Researcher: The surface our nanobody covers is a mostly helical face of a Carnobacterium protein, the PTS family lactose-N,N'-diacetylchitobiose-beta-glucoside (Lac) porter component IIA.

The target sequence is: MRDERTLNLTEQALKIILHAGDGKLLTTEALKHLENGESMQAEKKLDQAQESLRIARGTQMDVIQMETNGQKVPHLHLFAHAQDILMTATSEWTMATHIAVLVNKEDT

The starting nanobody is: QVQLQESGGGLVQAGGSLRLSCVASGRLSSDTIMVWFRQAPGKERKFVAAIYEEVTLYAESVKGRFTISRDNAKNTVHLQMNSLKPEDTAVYYCHSWDLSTNNVYWGKGTQVTVSS

Folding the sequences together gives this model.
């Protein structure tokens, strides 16, 4: 039971990390498109990043529900990474959306 | 710095098997996720499989056919691909993500072509 819960939490943490990481990568690609004046491609990348982050956040919520039924949550190093990566990916995406707006308002 | 080199790609008939290898030139910490991605021509890069310690994760399209494994002594990650299908045709990329440093590395990819 405890071994199965720990293994399941590790798998969920890995899912969060991979989807949040994909969000970070797509956000970086969107910023590169903005640097090249490719606003349509940047917007598509930001939409893709948003979907990856939505999946990561949904997975995080699932983990929270699993933990509410336990007394002590085993300290999982990977889960701490998952939370940090999701938060930083979300922040990067948010800033990139503001940068895209500012770039699209520029001149003309 | 870590450099990743994939090998083991090639041409295979449908139903066949291939074993991909990814060798790291440099130390991979125990806090590293190793991932295989693939990209078919004109398509977006897609997740295939990941391994962290003894925990594995697979894309639904490859579950039961592909197995990811890690040989820490040889600094190598493998992808055993069985029951290959034409839709598995892609360039397969090895990816490492060191969670303690946040360093990420990509290999140059290896071509897998599955003929019918």
């Amino acid at each position: 039971m405890r071994d199965e819960r720990t293994l399941n939490l590790t798998e969920q943490a890995l899912k969060i990390i991979l989807h949040a990481g994909d969000g970070k990568l797509l956000t970086t690609e969107a910023l590169k498109h903005l640097e090249n004046g490719e606003s349509m491609q940047a917007e598509k990348k930001l939409d893709q990043a948003q979907e990856s982050l939505r999946i990561a956040r949904g997975t995080q919520m699932d983990v929270i529900q699993m933990e509410t039924n336990g007394q002590k949550v085993p300290h999982l190093h990977l889960f701490a990474h998952a939370q940090d990566i999701l938060m930083t990916a979300t922040s990067e995406w948010t800033m990139a959306t503001h940068i895209a707006v500012l770039v699209n308002k520029e001149d003309t | 710095q870590v450099q990743l080199q994939e090998s083991g790609g090639g041409l295979v008939q449908a139903g066949g098997s291939l074993r991909l290898s990814c060798v790291a030139s440099g130390r991979l910490s125990s806090d590293t996720i190793m991932v295989w991605f693939r990209q078919a021509p004109g398509k977006e890069r897609k997740f295939v499989a990941a391994i962290y310690e003894e925990v594995t994760l697979y894309a639904e399209s490859v579950k039961g056919r592909f197995t990811i494994s890690r040989d820490n002594a040889k600094n190598t990650v493998h992808l055993q691909m069985n029951s290959l299908k034409p839709e598995d045709t892609a360039v397969y990329y090895c990816h490492s993500w060191d969670l303690s440093t946040n360093n990420v590395y990509w290999g140059k990819g290896t071509q897998v072509t599955v003929s019918s």

How do they meet?

Modeller: Every structure and outcome here is computed, and none rests on a binding measurement. Numbering runs sequentially along each chain, without an antibody scheme.

The target presents hydrophobic Leu14, Ile17, Leu18, Leu78 and Ile85, along with His77 and His81. The binder meets the hydrophobic residues with Ile33, Phe47, Tyr52, Leu57, Trp97 and Leu99, while its Asp31 hydrogen-bonds to the histidines. Each design mutates the reference, meaning the best binder so far.

Researcher: What does p.Ala50Ile do in CDR2?

Modeller: It is predicted to weaken binding. Alanine only grazes target Leu14 and Leu18. Isoleucine rests against Leu14, but binder Asp31 loses its hydrogen bond to target His81, and binder Leu99 leaves target Ile17. The added bulk may shift the binder, at a cost that a new salt bridge from its Glu54 to target Arg2 does not repay.

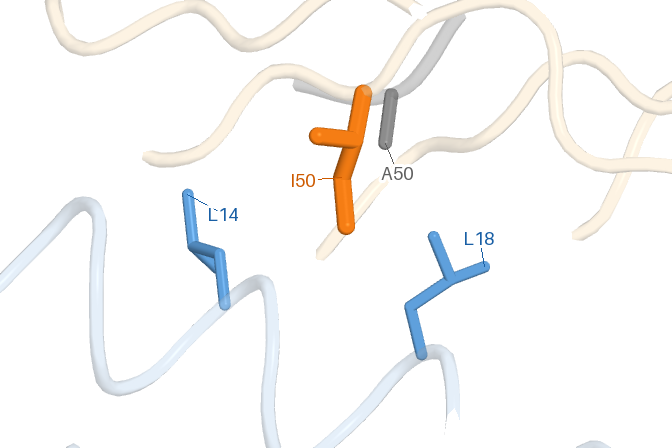
The p.Ala50Ile site beside target Leu14 and Leu18, with the old side chain gray, the new one orange and target residues blue. Here and below, any dashes link polar atoms that lie close in one sampled model; a bond that most other predictions lack is treated as absent in the text.

Researcher: And p.Tyr52Phe, in the same loop?

Modeller: Predicted binding is about the same. Either ring lies against target Leu78, suggesting that the hydroxyl adds little. The reference keeps tyrosine.

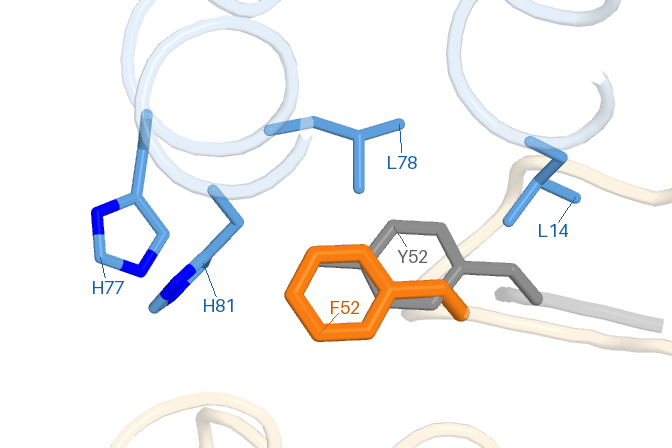
The p.Tyr52Phe site with target Leu14, His77, Leu78 and His81.

Researcher: What about p.Asp31Arg in CDR1 with p.Leu99Ile in CDR3?

Modeller: Together they are expected to weaken binding. Aspartate's hydrogen bonds to target His77 and His81 disappear, and the long, positive arginine finds no lasting partner. Binder Ile99 touches target Leu78 instead of Ile17, staying against His81 but losing the backbone hydrogen bond to it. Binder Glu54 gains a salt bridge to target Arg2. Either mutation could account for the decline.

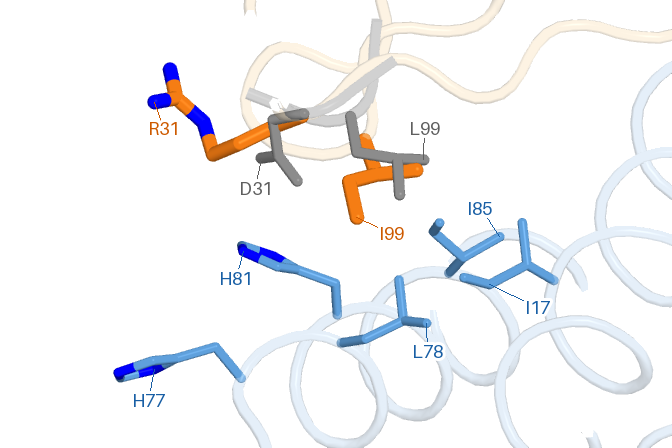
Mutations p.Asp31Arg and p.Leu99Ile with target Ile17, His77, Leu78, His81 and Ile85.

Researcher: How does p.Leu99Lys fare alone?

Modeller: It is predicted to weaken binding greatly. Leucine sits against target Ile17 and His81, whereas the lysine design cannot be placed reliably. Burying a charge beside hydrophobic Ile17 is probably costly.

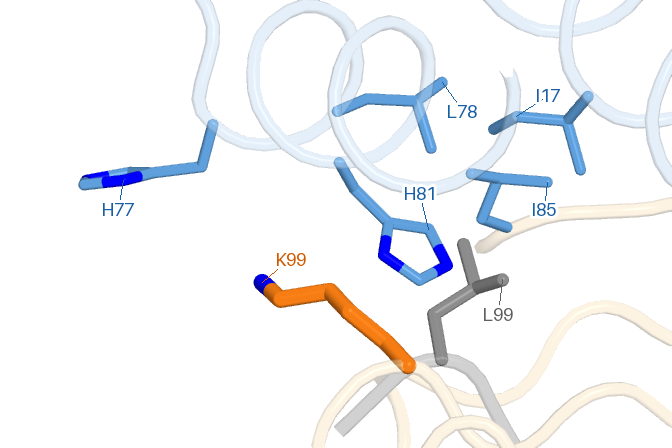
The p.Leu99Lys site with target Ile17, Leu78, His81 and Ile85.

Researcher: Back in CDR2, what comes of p.Ala50Tyr?

Modeller: Modelled binding is far weaker, with no dependable arrangement of the complex. Since isoleucine also does worse than alanine, I infer that there is little room beside target Leu14 and Leu18.

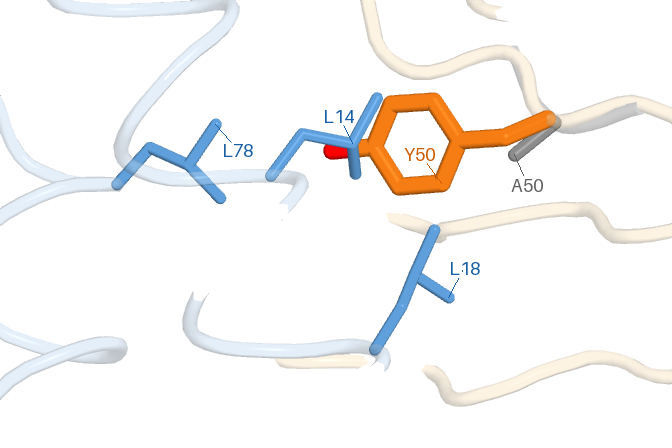
Mutation p.Ala50Tyr, laid onto the earlier design's pose, with target Leu14, Leu18 and Leu78.

Researcher: What does p.Val55Ile do in that loop?

Modeller: It is predicted to strengthen binding. Valine contacts target Thr10 and Glu11; isoleucine keeps those and reaches His75, in a target loop. Its extra carbon plausibly fills spare room while preserving valine's branched, nonpolar character. This design becomes the reference.

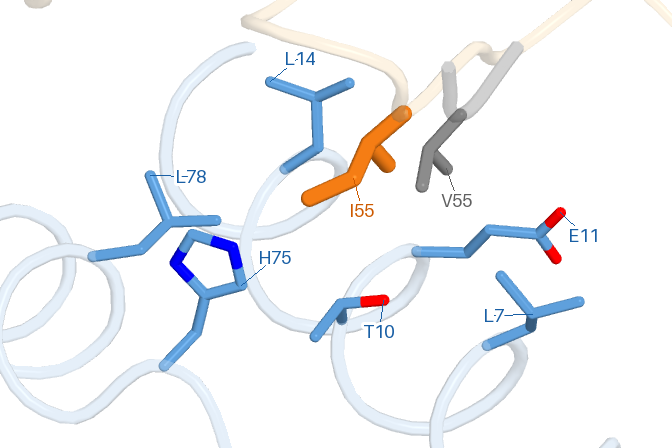
The p.Val55Ile site with target Thr10, Glu11, Leu14 and His75.

Researcher: And p.Ser100Phe in CDR3?

Modeller: The prediction is weaker binding. Like serine, phenylalanine merely brushes target His81, so the large ring buys no real contact. Binder Ile55 also loses touch with target His75.

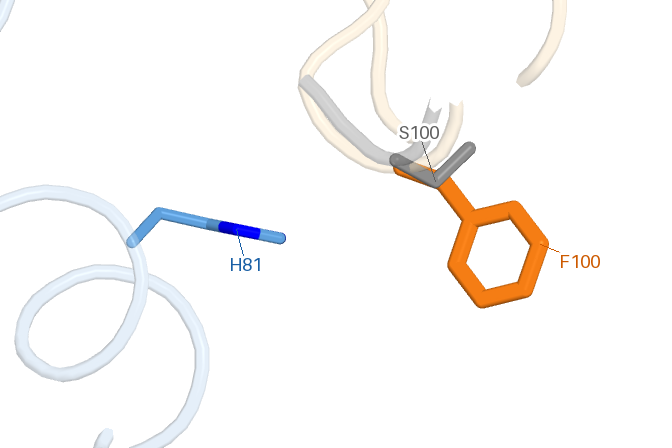
The p.Ser100Phe site with target His81.

Researcher: Suppose p.Asp31Phe comes with p.Leu99Phe?

Modeller: That is predicted to weaken binding sharply. In the reference, binder Asp31 hydrogen-bonds to target His81, and binder Leu99 lies against target Ile17 and His81. The new design has no trustworthy placement. Lost hydrogen bonding and crowding by the rings are both plausible, but cannot be separated.

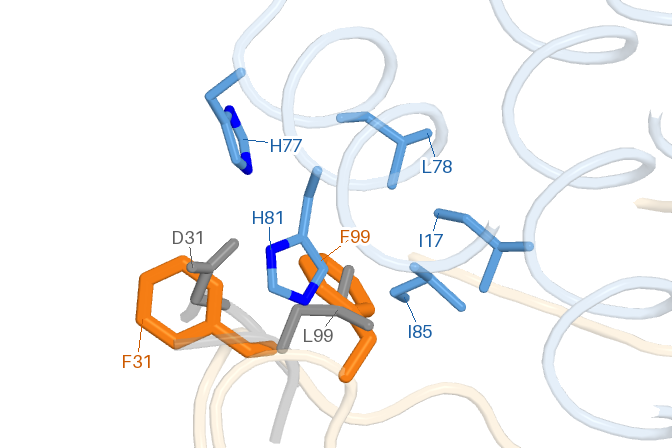
Mutations p.Asp31Phe and p.Leu99Phe with target Ile17, His77 and His81.

Researcher: What about p.Tyr52Ile with p.Leu99Ile?

Modeller: Binding is expected to weaken. Both positions keep their partners, with Ile52 adding target Leu14 and Ile99 adding target Ile85, and binder Ala50 now meets target Leu18. However, binder Asp31 comes away from target His81, losing its hydrogen bond. More hydrophobic contact apparently need not compensate for a lost polar one, though neither mutation can be singled out.

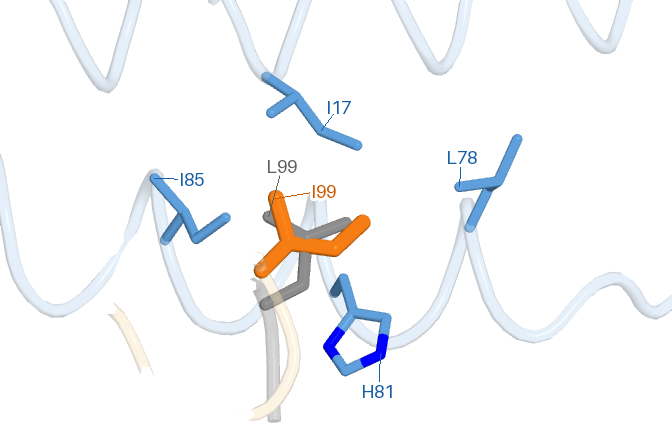
The p.Leu99Ile site with target Ile17, Leu78, His81 and Ile85.

Researcher: And p.Tyr52Ile with p.Leu99Gln?

Modeller: Predicted binding falls steeply. The reference's contacts at these positions, with target Leu78, Ile17 and His81, give way to an uncertain complex. This design differs from the previous one only at binder position 99, so glutamine accounts for the further drop, probably because its polar amide suits the hydrophobic surface poorly.

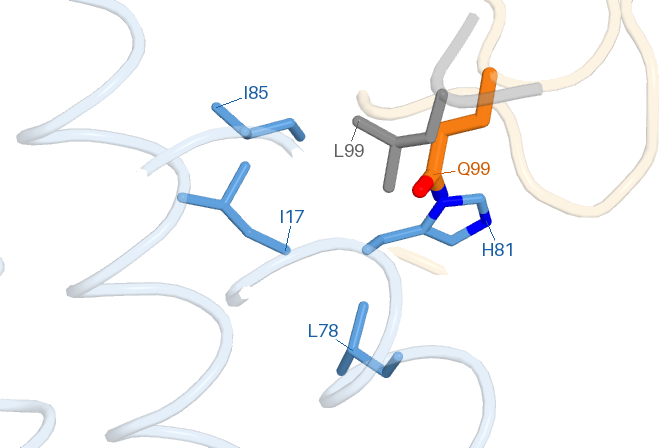
Mutation p.Leu99Gln, laid onto the earlier design's pose, with target Ile17, Leu78, His81 and Ile85.

Researcher: In CDR1, what follows from p.Ile33Gly?

Modeller: It is predicted to weaken binding severely. Isoleucine leans on target Leu14, and with glycine the binder finds no convincing position. Removing the side chain may both leave a cavity and loosen the loop.

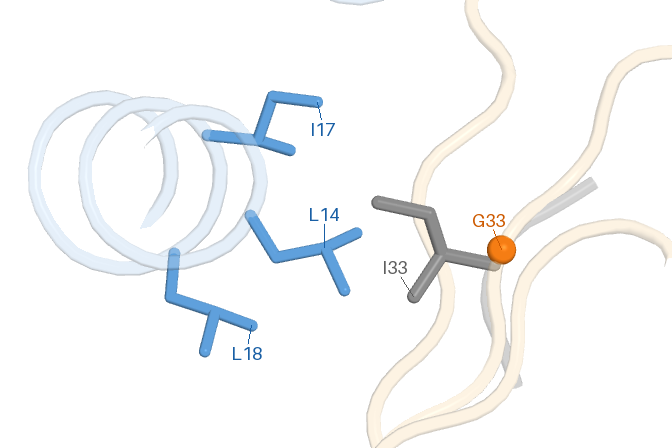
The p.Ile33Gly site with target Leu14, Ile17 and Leu18.

Researcher: How does p.Ile55His compare with the reference?

Modeller: Computed binding is weaker. Histidine retains target Thr10 but gives up Glu11 and His75, although binder Leu57 picks up the Glu11 contact. A flat, polar ring seems to fit here less well than a branched hydrocarbon, and Ile55 stays.

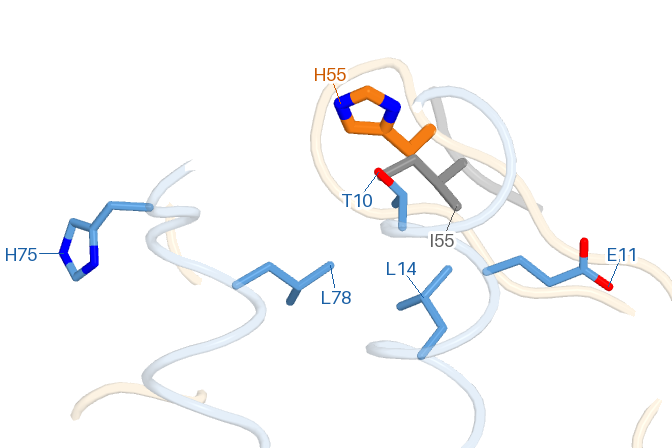
The p.Ile55His site with target Thr10, Glu11 and His75.

Researcher: What about p.Ile33Val together with p.Asn102Asp in CDR3?

Modeller: The pair is predicted to strengthen binding. Valine keeps the contact with target Leu14, and aspartate, like asparagine, only skims target Lys24. Elsewhere, binder Ala50 gains target Leu18 and binder Tyr52 gains target Leu14, while binder Ile55 loses target His75. The smaller valine may let its neighbours settle closer, or the negative charge may complement the lysine. Neither is isolated, and both enter the reference.

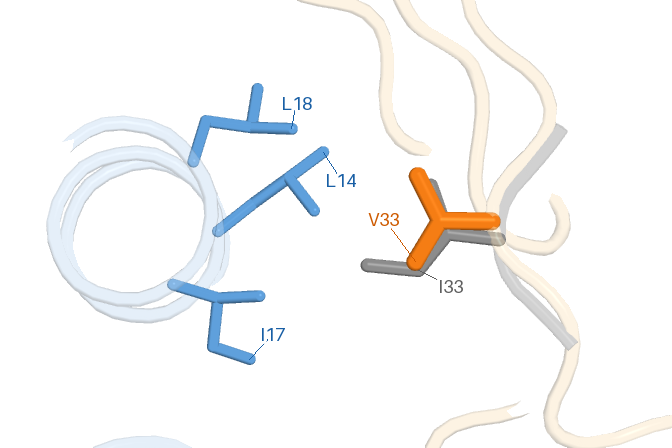
The p.Ile33Val site with target Leu14, Ile17 and Leu18.

Researcher: What does p.Tyr52Leu do?

Modeller: It is expected to weaken binding. Tyrosine spans target Leu14 and Leu78, but leucine reaches only Leu14. Binder Trp106 gains target Leu25, and binder Asp102 forms a salt bridge with target Lys24 while approaching the target's negative Glu92. Given that phenylalanine is tolerated, position 52 appears to prefer an aromatic ring.

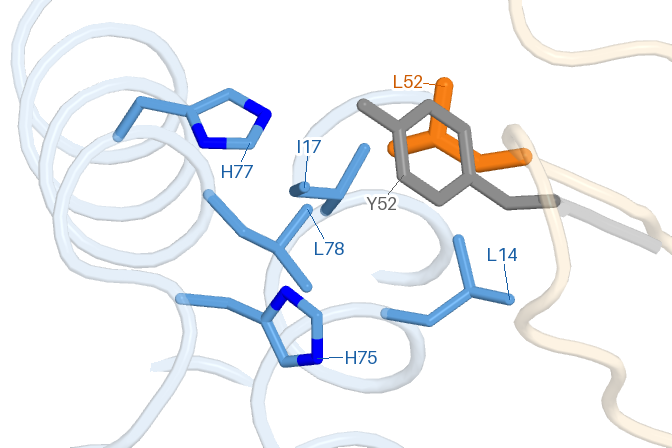
The p.Tyr52Leu site with target Leu14, Ile17 and Leu78.

Researcher: And p.Val104Arg in CDR3?

Modeller: Stronger binding is predicted. Valine has no consistent target partner, whereas arginine lies along target Leu25 and hydrogen-bonds to the backbone of target Gly21. Its long stem and polar tip seem suited to both jobs. Binder Leu99 also gains target Ile85, and binder Asp102 bridges to target Lys24, though near the like charge of target Glu92. Arg104 joins the reference.

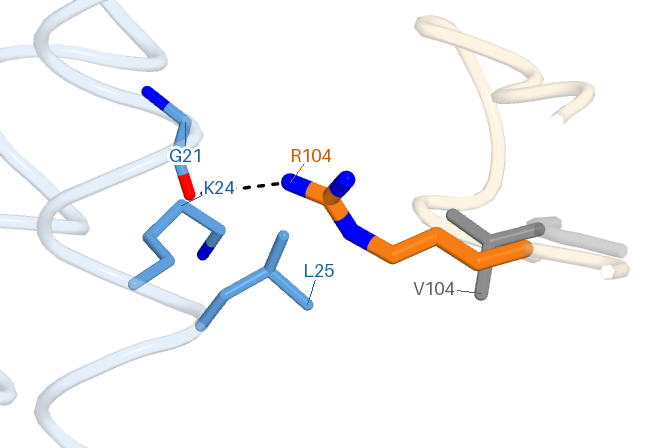
The p.Val104Arg site with target Gly21, Lys24 and Leu25.

Researcher: What comes of p.Glu54Asp in CDR2?

Modeller: Predicted binding is essentially unchanged. Neither acid holds a contact with the target here, so shortening the side chain presumably costs little. The reference keeps Glu54.

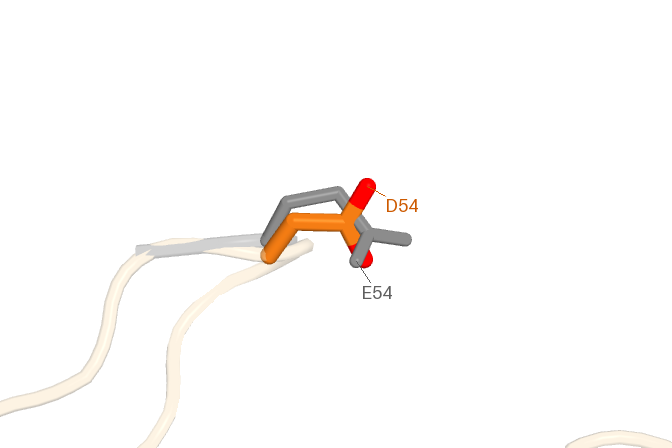
The p.Glu54Asp site, with no target residue close enough to be drawn.

Researcher: And p.Asp31Glu in CDR1?

Modeller: Modelled binding stays about level. Glutamate preserves the hydrogen bonds to target His77 and His81, although it nestles only against His77, where aspartate fits against both. The carboxylate seems to matter more than its exact reach. Asp31 remains.

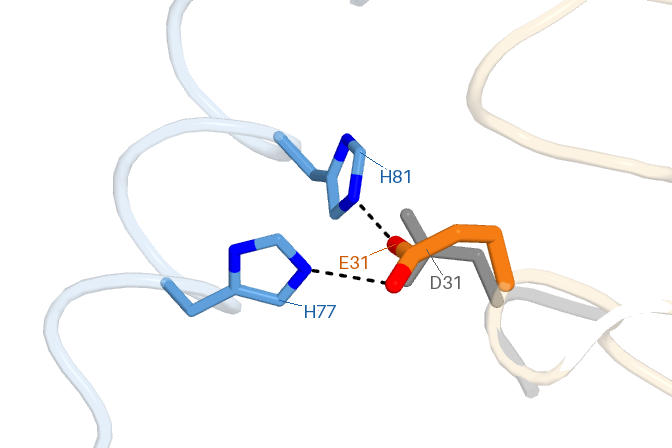
The p.Asp31Glu site with target His77 and His81.

Researcher: How does p.Tyr52Phe fare with p.Arg104Ile?

Modeller: This design is predicted to weaken binding. Phenylalanine still covers target Leu14 and Leu78, but isoleucine loses the hydrogen bond to target Gly21 and scarcely reaches Leu25. Since p.Tyr52Phe alone is neutral in the starting design, losing arginine is the likelier cause.

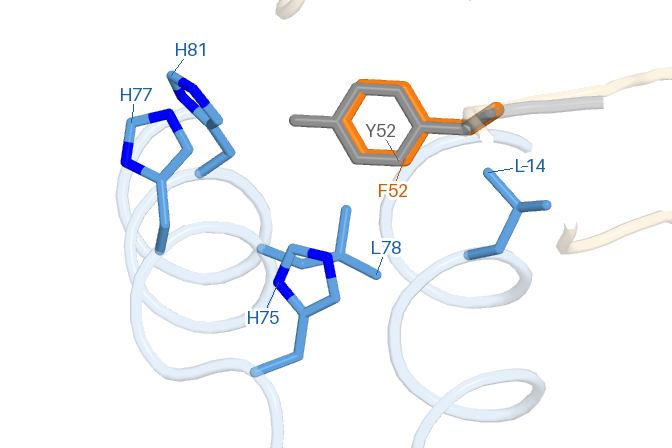
The p.Tyr52Phe site with target Leu14, His75, His77, Leu78 and His81.

Researcher: And p.Tyr52Phe with p.Trp97Leu in CDR3?

Modeller: Binding is predicted to weaken greatly. Tryptophan spreads over target Ile17, Gly21 and Ile85, while leucine makes only glancing contact with Ile17. Binder Phe52 keeps target Leu78 but loses Leu14. Binder Asp31 parts from target His81 and binder Glu44 loses its salt bridge to target Lys45, although binder Asp102 settles against target Lys24. I suspect the missing tryptophan, whose broad ring can fill the space over a helical glycine, but that mutation never appears alone.

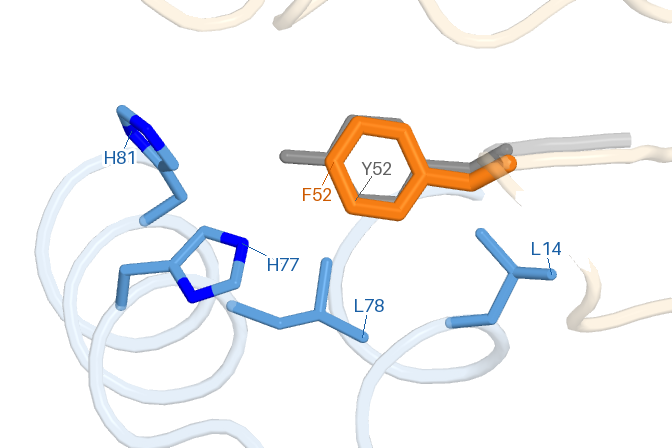
The p.Tyr52Phe site with target Leu14, His77, Leu78 and His81.

Researcher: Which design is best overall?

Modeller: The one carrying p.Ile33Val, p.Val55Ile, p.Asn102Asp and p.Val104Arg. It is predicted to bind far better than the starting nanobody, and its interface is modelled with confidence.

Its sequence is: QVQLQESGGGLVQAGGSLRLSCVASGRLSSDTVMVWFRQAPGKERKFVAAIYEEITLYAESVKGRFTISRDNAKNTVHLQMNSLKPEDTAVYYCHSWDLSTDNRYWGKGTQVTVSS

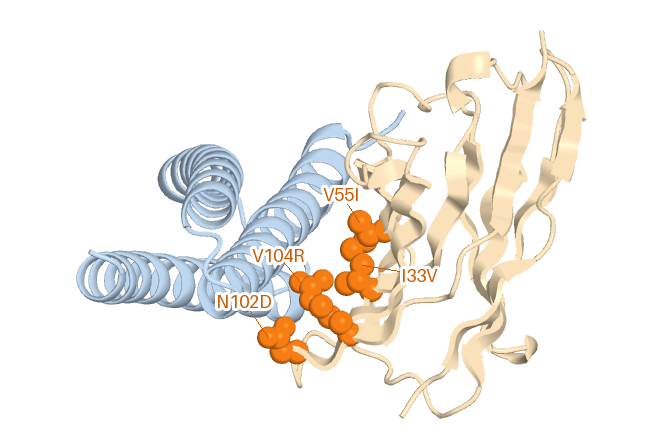
The whole final complex, with the target pale blue, the binder pale orange and side chains that differ from the start as orange spheres.

Researcher: So what does this target want from a binder?

Modeller: The predictions favor a closely fitted hydrophobic centre. In CDR3, that means Trp97 and Leu99 over target Ile17 and Ile85. Around target Leu14 and Leu18, it means a small Ala50 and a modest nonpolar side chain such as Val33, alongside binder Phe47 and Leu57, which no design varies. Binder position 52 does best with an aromatic ring reaching target Leu78, and position 55 with isoleucine beside target Thr10.

Around that centre, they favor matched polar groups: an acid at binder position 31 for target His77 and His81, and arginine at 104 for target Gly21 and Leu25. Binder Asp102 and framework Glu44 and Arg45 form salt bridges with target Lys24, Lys45 and Glu29 respectively, though their separate worth is unknown.

The predictions argue against bulk at binder position 50, glycine at 33, leucine at 52, histidine at 55, phenylalanine at 100, charged or polar side chains at 99 and, less directly, shrinking Trp97. Added contacts should be weighed against what shifts elsewhere, especially the hydrogen bond from binder Asp31 to target His81.